# Edits to a minibinder against a Paenibacillus ABC transporter subunit

A protein surface that mixes hydrocarbon side chains with carboxylates and exposed backbone poses a chemical problem: a binder must cover the nonpolar parts without stripping water from polar groups and leaving them unpaired. The site examined here, on a carbohydrate ABC transporter ATP-binding protein (CUT1 family) from Paenibacillus, presented such a mixture across helices and loops.

Target sequence: MTISLRDIQFKFGGKVVLERLSYHFTEGIYLISGESGSGKTTLLNLIKGFVHADTGEMERTGSISYMMQETMLFSNLTVLENYSLKYALYHEMNLEECKAMLLQEMKLIGLPEDLLTMKVSSLSGGQKRKLEVLLISCDSSDVILLDEPVANLDKVSIQQMATYIENHWSDEKTVIISSHSEIVFKGQVQRLVLEEKKLRSAH

Starting minibinder, 77 residues: MSEEDYSKILYKLFKRLKELLIEAIDEGDFDLVEEVAEAMIEIIRAMSNEEELLRNGPKIIEKIKKTIEEIEEKLKQ

Predicted complex (target, then binder):
Amino acid sequence: MTISLRDIQFKFGGKVVLERLSYHFTEGIYLISGESGSGKTTLLNLIKGFVHADTGEMERTGSISYMMQETMLFSNLTVLENYSLKYALYHEMNLEECKAMLLQEMKLIGLPEDLLTMKVSSLSGGQKRKLEVLLISCDSSDVILLDEPVANLDKVSIQQMATYIENHWSDEKTVIISSHSEIVFKGQVQRLVLEEKKLRSAH
Amino acid sequence: MSEEDYSKILYKLFKRLKELLIEAIDEGDFDLVEEVAEAMIEIIRAMSNEEELLRNGPKIIEKIKKTIEEIEEKLKQ
């Protein structure tokens, strides 16, 4: 599964946000750093197809799941109910399998079991962020885009999130993560920086 | 009728609500998205309780069918 960008230019309101941007993504975890406003979200939106480059070309294969910076949680529904709705979009509905999967995933990402029946409105910001990642992990896309998945999380939650991402979406997937915060992964991660409207390796 | 028969009917209604959820999301009608989601959750709860389904299956099915009709009408506007 690959995503190839060639000489991409993107303008917003006449302002150049990306300029002659080229990169080839393959399987693995990619961490894109850069300051707020550097164009990380724009790049993910381009890859997803929500916006189109002014010039340049993009080729992509496979399906794409995208955790956007703004959440889409149903605050009046429980954790289980939010997960069940997302699960039902991609799987045949089997409530026992759905609940069992969610409980397993909650343990892996560090969400306490007793949150299962709580309304999302009662969750902390960090707990909501973890739930959002679990909703994305419900589907079987080839490419996973995560926009600021650890924004405003404490160190413990960042580490739980990093461990979950690395273990859940292993070498078979292309995982592209935007973050202005440091994230430490145990395995190999391709580190990129978005600066001066271009994307380049940072090791 | 058996619980299996009620479950089959509810499963078909659930699949219809899935289509409506996607449509409501595509139109950006977030109040309607929540309405569809709540109806889907009612089915999930009903299908998880065999005794309730056997006892109240017809009432539950009728309620969901009416809810689907109301949602479909809102989407045509």
């Amino acid at each position: 599964m690959t995503i190839s960008l060639r000489d991409i230019q993107f303008k917003f309101g006449g302002k150049v946000v990306l300029e002659r941007l080229s990169y080839h993504f393959t399987e693995g975890i990619y961490l894109i750093s850069g300051e707020s406003g550097s164009g990380k979200t724009t790049l993910l939106n381009l890859i997803k197809g929500f916006v189109h480059a002014d010039t340049g070309e993009m080729e992509r294969t496979g399906s794409i799941s995208y955790m956007m910076q703004e959440t889409m949680l149903f605050s009046n529904l429980t954790v289980l109910e939010n997960y069940s709705l997302k699960y039902a979009l991609y799987h045949e509905m089997n409530l026992e399998e759905c609940k069992a999967m969610l409980l397993q995933e909650m343990k892996l990402i560090g969400l306490p079991e007793d949150l299962l029946t709580m309304k999302v409105s009662s969750l902390s910001g960090g707990q909501k962020r973890k739930l959002e990642v679990l909703l994305i992990s419900c589907d079987s896309s080839d490419v996973i885009l995560l926009d600021e998945p650890v924004a405003n999380l404490d160190k413990v939650s960042i580490q739980q999130m990093a461990t979950y991402i690395e273990n859940h979406w292993s070498d078979e997937k292309t995982v592209i993560i935007s973050s202005h915060s440091e994230i430490v992964f145990k395995g190999q991660v391709q580190r990129l920086v978005l600066e001066e409207k271009k994307l380049r390796s940072a090791h | 009728m058996s619980e299996e028969d009620y479950s089959k009917i509810l499963y078909k209604l659930f699949k219809r609500l899935k289509e409506l959820l996607i449509e409501a999301i595509d139109e950006g009608d977030f109040d309607l998205v929540e309405e569809v989601a709540e109806a889907m959750i009612e089915i999930i709860r009903a299908m998880s309780n065999e005794e309730e389904l056997l006892r109240n299956g017809p009432k539950i099915i009728e309620k969901i069918k009416k809810t689907i009709e109301e949602i479909e009408e809102k989407l045509k506007q």

The binder faced the target with its first and second helices. All structures were modelled, and every statement about binding is a prediction drawn from those models rather than a measurement. Each mutant was made from, and compared with, the current lead, meaning the best design up to that point. Residues belong to the binder unless identified as the target's.

(1) The p.Met40Ala mutant was a poorer predicted binder and was dropped. Met40, on helix 2, had rested against target Leu85, and with alanine the binder could not be placed reliably. Shortening the side chain probably removed useful cover from that leucine.

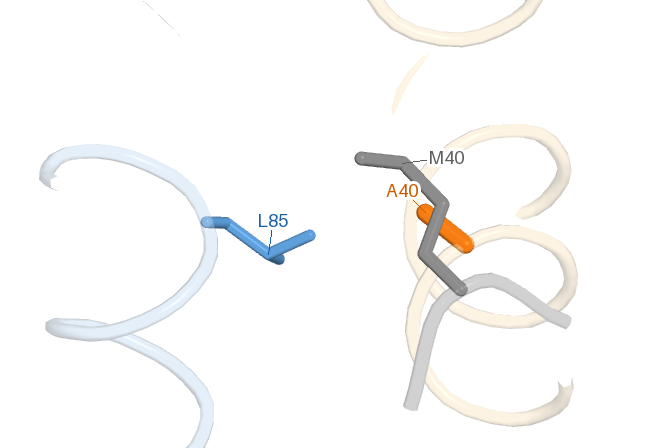
The p.Met40Ala edit beside target Leu85, with the old side chain gray, the new one orange and the target residue blue. Dashes in these pictures mark polar contacts in a single prediction; the text goes by what most predictions agree on, which may be fewer bonds.

(2) With p.Phe14Ala, predicted binding was reduced, so phenylalanine stayed. Its ring had reached from helix 1 to target Ala88 and Met93. The mutant gave no dependable model of the complex, but a methyl group presumably could not span the same nonpolar surface.

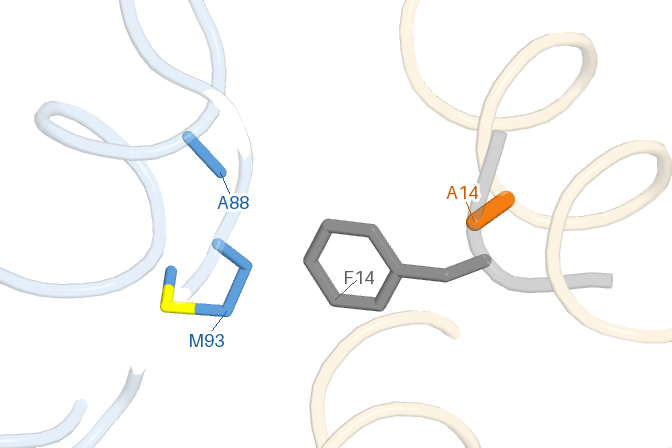
The p.Phe14Ala edit with target Ala88 and Met93.

(3) The pair p.Phe30Ile + p.Ile44Gln was predicted to be deleterious and was not kept. On helix 2, Phe30 had made no consistent contact, whereas Ile44 had lain against target Ser84, Met93 and Leu95. An amide may have suited that largely nonpolar patch poorly, although the mutant's placement was uncertain and neither edit was tested alone.

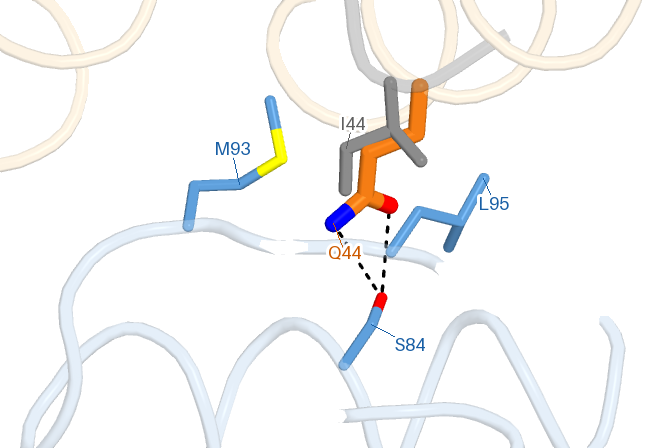
The p.Ile44Gln edit with target Ser84, Met93 and Leu95.

(4) The p.Phe30Leu + p.Arg45Tyr mutant was expected to be a stronger binder and became the current lead. Leu30 gained a contact with target Met72. Farther along helix 2, Tyr45 replaced the arginine's salt bridge to target Glu81 with a hydrogen bond, and also lay against target Glu81 and Leu95. Tyrosine offers both a polar tip and a broad ring, but either edit could have produced the gain.

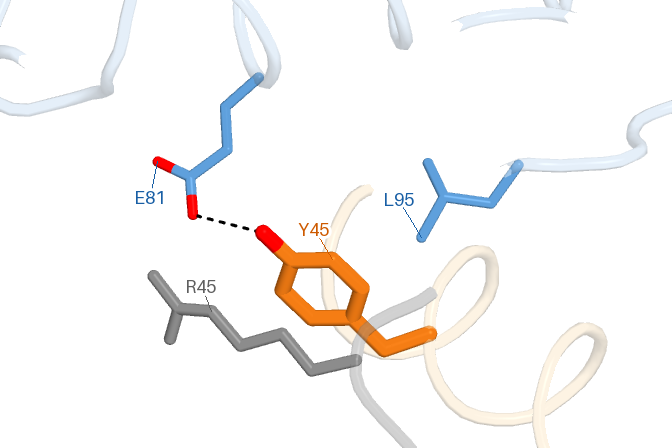
The p.Arg45Tyr edit with target Glu81 and Leu95.

(5) Predicted binding was improved by p.Val33Ala, which was carried forward. Val33, on helix 2, had pressed against target Phe74. Alanine only grazed that ring, while binder Ile25 gained contact with target Met72. The smaller side chain may have let the binder settle more closely around this target loop.

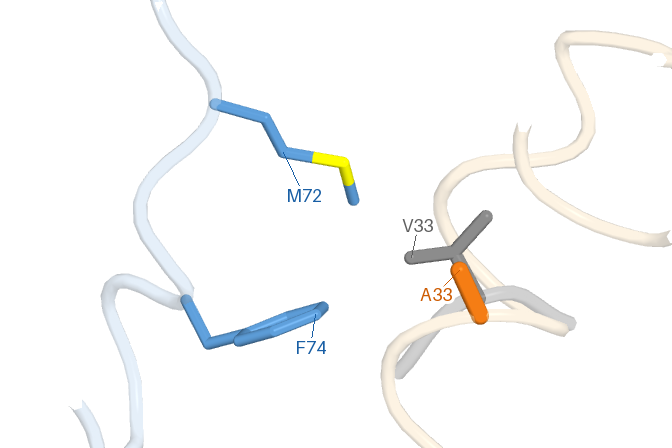
The p.Val33Ala edit with target Met72 and Phe74.

(6) The p.Met40Trp mutant was expected to be a much weaker binder and was discarded. Methionine had touched target Leu85, and no trustworthy arrangement emerged with tryptophan. Taken with the alanine result, this suggested a space suited to a flexible side chain of intermediate size.

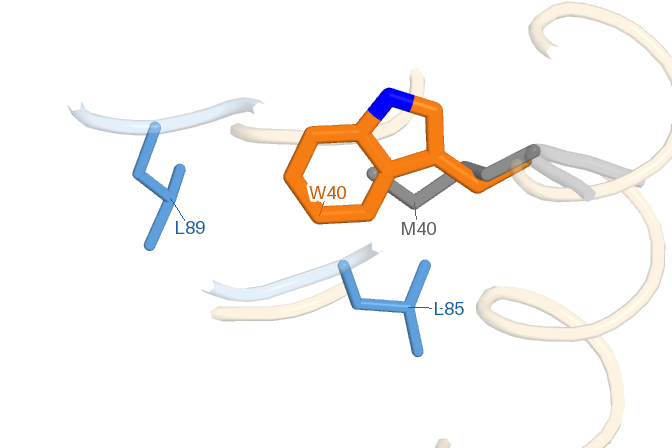
The p.Met40Trp edit with target Leu85 and Leu89.

(7) The p.Lys18Gln edit was predicted to be beneficial and entered the current lead. Both side chains reached from helix 1 to target Leu89, so the contacts did not explain the difference. Removing a charge beside a hydrophobic residue may have lowered the cost of excluding water.

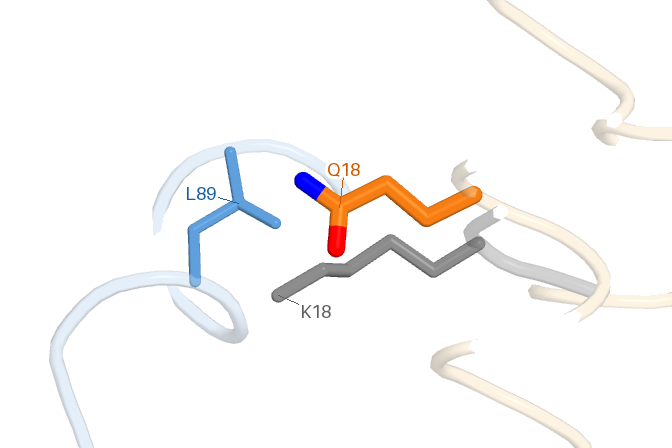
The p.Lys18Gln edit with target Leu89.

(8) After p.Gln18Phe, predicted binding was essentially unchanged, and Gln18 was retained. Phenylalanine preserved the contact with target Leu89, which binder Phe14 now also touched, but Leu30 parted from target Met72. These changes may have offset each other.

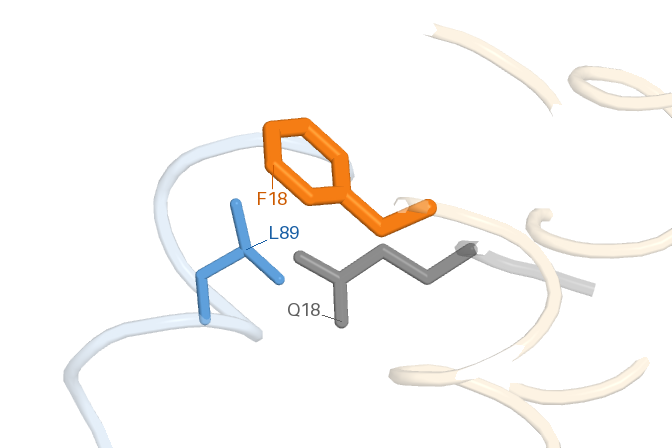
The p.Gln18Phe edit with target Leu89.

(9) The p.Leu21Phe mutant was a far poorer predicted binder and was set aside. This helix 1 position still met target Phe74, but Glu34 lost its packing against target Asn76, as did Ile44 against target Leu85. The larger, rigid ring plausibly wedged helix 2 away from the surface.

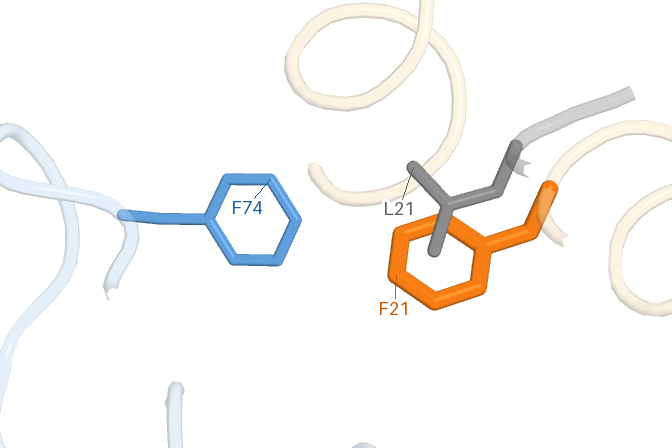
The p.Leu21Phe edit with target Phe74.

(10) The reversion p.Ala33Val reduced predicted binding, so alanine remained. Ala33 had only brushed target Met72 and Phe74. Valine engaged the ring more fully, but Leu30 no longer rested against target Met72, nor Glu34 against target Asn76. As in mutant 5, bulk here appeared to buy a local contact at the expense of others.

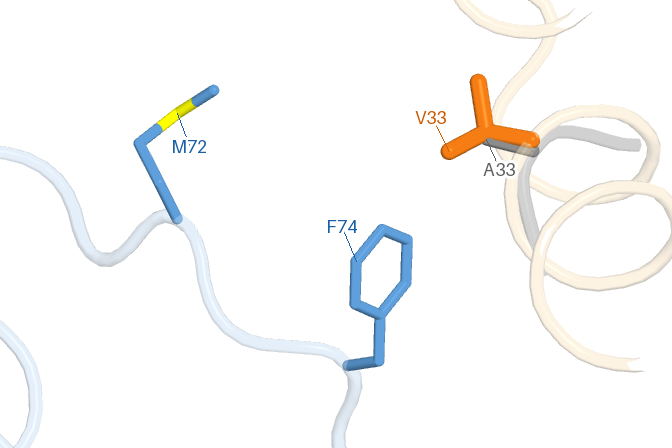
The p.Ala33Val edit with target Met72 and Phe74.

(11) The p.Ala37Trp edit was predicted to be strongly deleterious and was not adopted. Ala37, on helix 2, had sat against target Phe74. Tryptophan touched target Met72, Phe74, Lys86 and Leu89, but with the binder in a different orientation. The indole probably could not fit the original arrangement, and its wider contacts did not compensate.

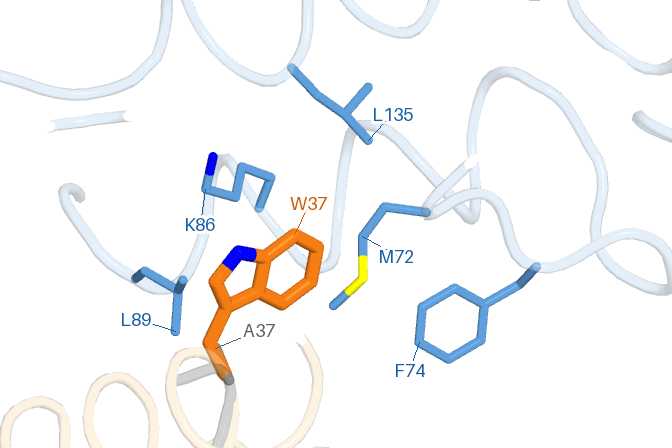
The p.Ala37Trp edit, with the old binder laid onto the new pose, near target Met72, Phe74, Lys86, Leu89 and Leu135.

(12) With p.Ala37Val + p.Ile44Ser, predicted binding was greatly reduced, and the current lead stood. Ala37 had contacted target Phe74, and Ile44 had contacted target Ser84 and Leu85. The mutant complex could not be modelled with confidence. Crowding by valine, loss of nonpolar surface with serine, or both could have been responsible.

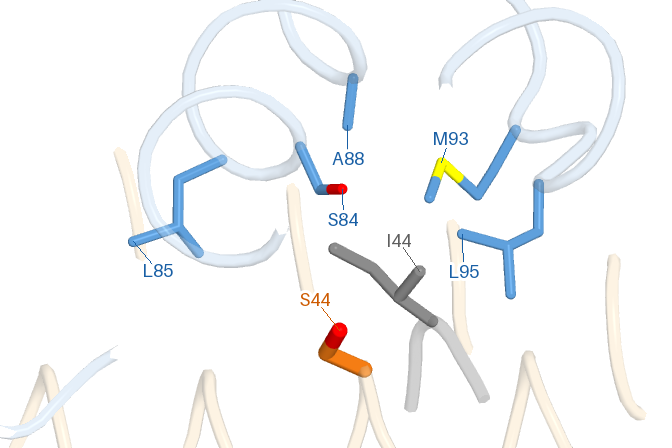
The p.Ile44Ser edit with target Ser84, Leu85, Ala88, Met93 and Leu95.

(13) The p.Ser48Asn mutant was a better predicted binder and became the current lead. Ser48, on helix 2, had hydrogen-bonded to the backbone of target Leu95. Asparagine bonded to the backbones of target Met93 and Leu95 and nestled against target Asn94 and Leu95. Its longer amide side chain, both donor and acceptor, seemed well matched to this exposed main chain. Elsewhere, Tyr11 gained contact with target Met93, while Ile44 lost contact with target Leu85.

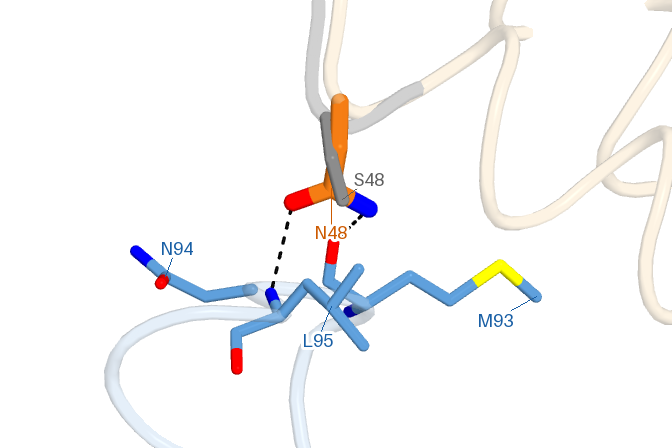
The p.Ser48Asn edit with target Met93, Asn94 and Leu95.

(14) The p.Glu38Tyr + p.Asn48Ile mutant was expected to be a far weaker binder, and neither edit was kept. Tyr38, on helix 2, leaned on target Leu77, which glutamate had scarcely reached. Ile48 still touched target Leu95 but lacked the backbone hydrogen bonds. Target Met93 gained contact with Ile44 and lost it with Tyr11 and Phe14, and Glu34 left target Phe74. The missing hydrogen bonds were a likely cause, though the edits were not separated.

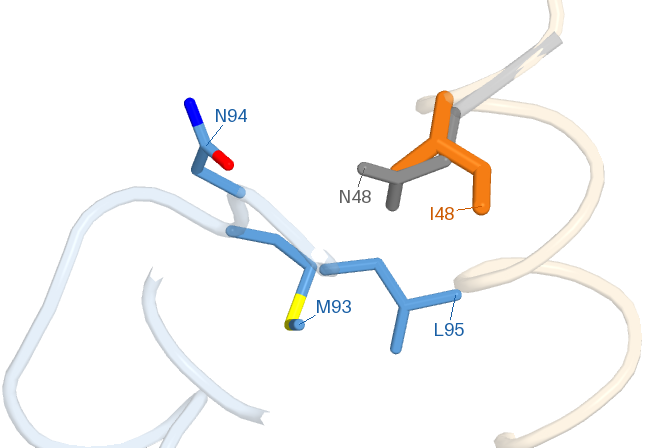
The p.Asn48Ile edit with target Met93, Asn94 and Leu95.

(15) Together, p.Tyr11Lys + p.Met40Gln improved predicted binding, and both were carried forward. On helix 1, position 11 exchanged a contact with target Met93 for a salt bridge to target Glu92. Gln40, similar to methionine in length and flexibility, stayed against target Leu85, and Ile44 regained contact with that leucine. The new charge pair may have helped, but its contribution was not isolated.

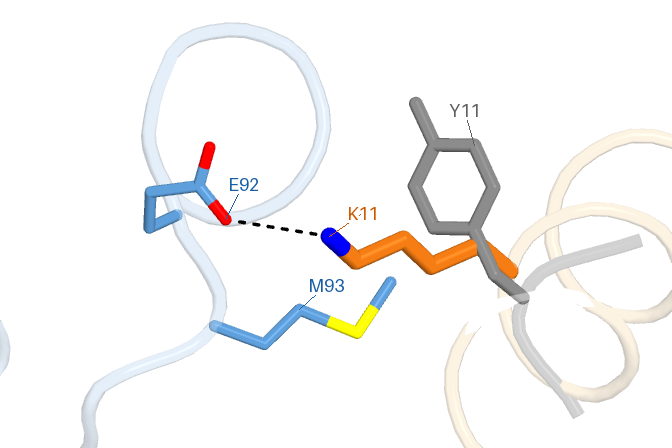
The p.Tyr11Lys edit with target Glu92 and Met93.

(16) The p.Asn48Phe edit was predicted to be strongly deleterious, so asparagine stayed. The ring lay against target Leu95 and Glu96, and Lys11 gained contact with target Met93, but the hydrogen bonds from position 48 to the target backbone disappeared. This single edit supported the inference that nonpolar contact could not replace them.

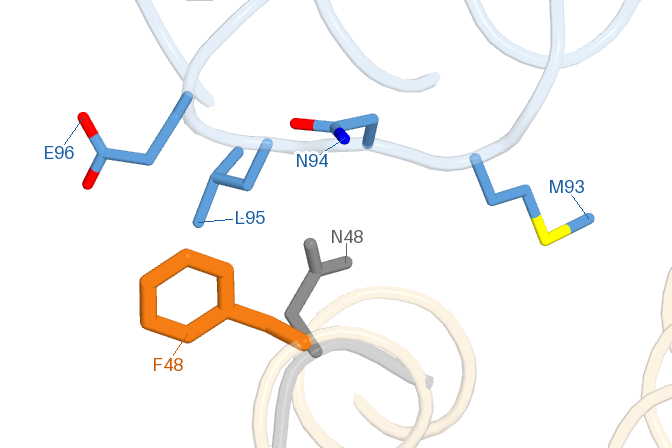
The p.Asn48Phe edit with target Met93, Asn94, Leu95 and Glu96.

The best design overall was mutant 15, which carried p.Tyr11Lys + p.Lys18Gln + p.Phe30Leu + p.Val33Ala + p.Met40Gln + p.Arg45Tyr + p.Ser48Asn. It was a far better predicted binder than the starting design, and its interface was modelled with confidence.

Final sequence: MSEEDYSKILKKLFKRLQELLIEAIDEGDLDLAEEVAEAQIEIIYAMNNEEELLRNGPKIIEKIKKTIEEIEEKLKQ

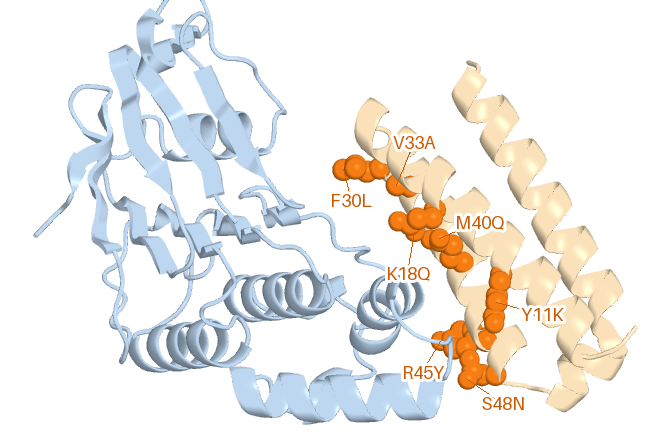
The whole final complex, with the target pale blue, the binder pale orange and the side chains that differ from the start shown as orange spheres.

The predictions favored a largely nonpolar core, with binder Phe14 against target Ala88 and Met93, and binder Ile41 and Ile44 around target Leu85. Ile41 was never varied, and polar replacements for Ile44 were tried only alongside other edits. Position 40 suited a flexible, medium-sized side chain, either methionine or glutamine. Position 18, beside target Leu89, did better with an uncharged residue than with lysine. Around target Phe74, the models preferred leucine at 21 and alanine at 33 and 37, while binder Ile25 and Leu30 covered target Met72.

Among the polar contacts, the clearest preference was for Asn48, hydrogen-bonded to the backbones of target Met93 and Leu95. The favored design also paired Glu34 with target Asn76, Tyr45 with target Glu81 and Lys11 with target Glu92, although the last two arrived only in double edits. The predictions argued against shortening position 14 or 40 to alanine, adding bulk at 21, 33, 37 or 40, and replacing the amide at 48 with a hydrophobic side chain.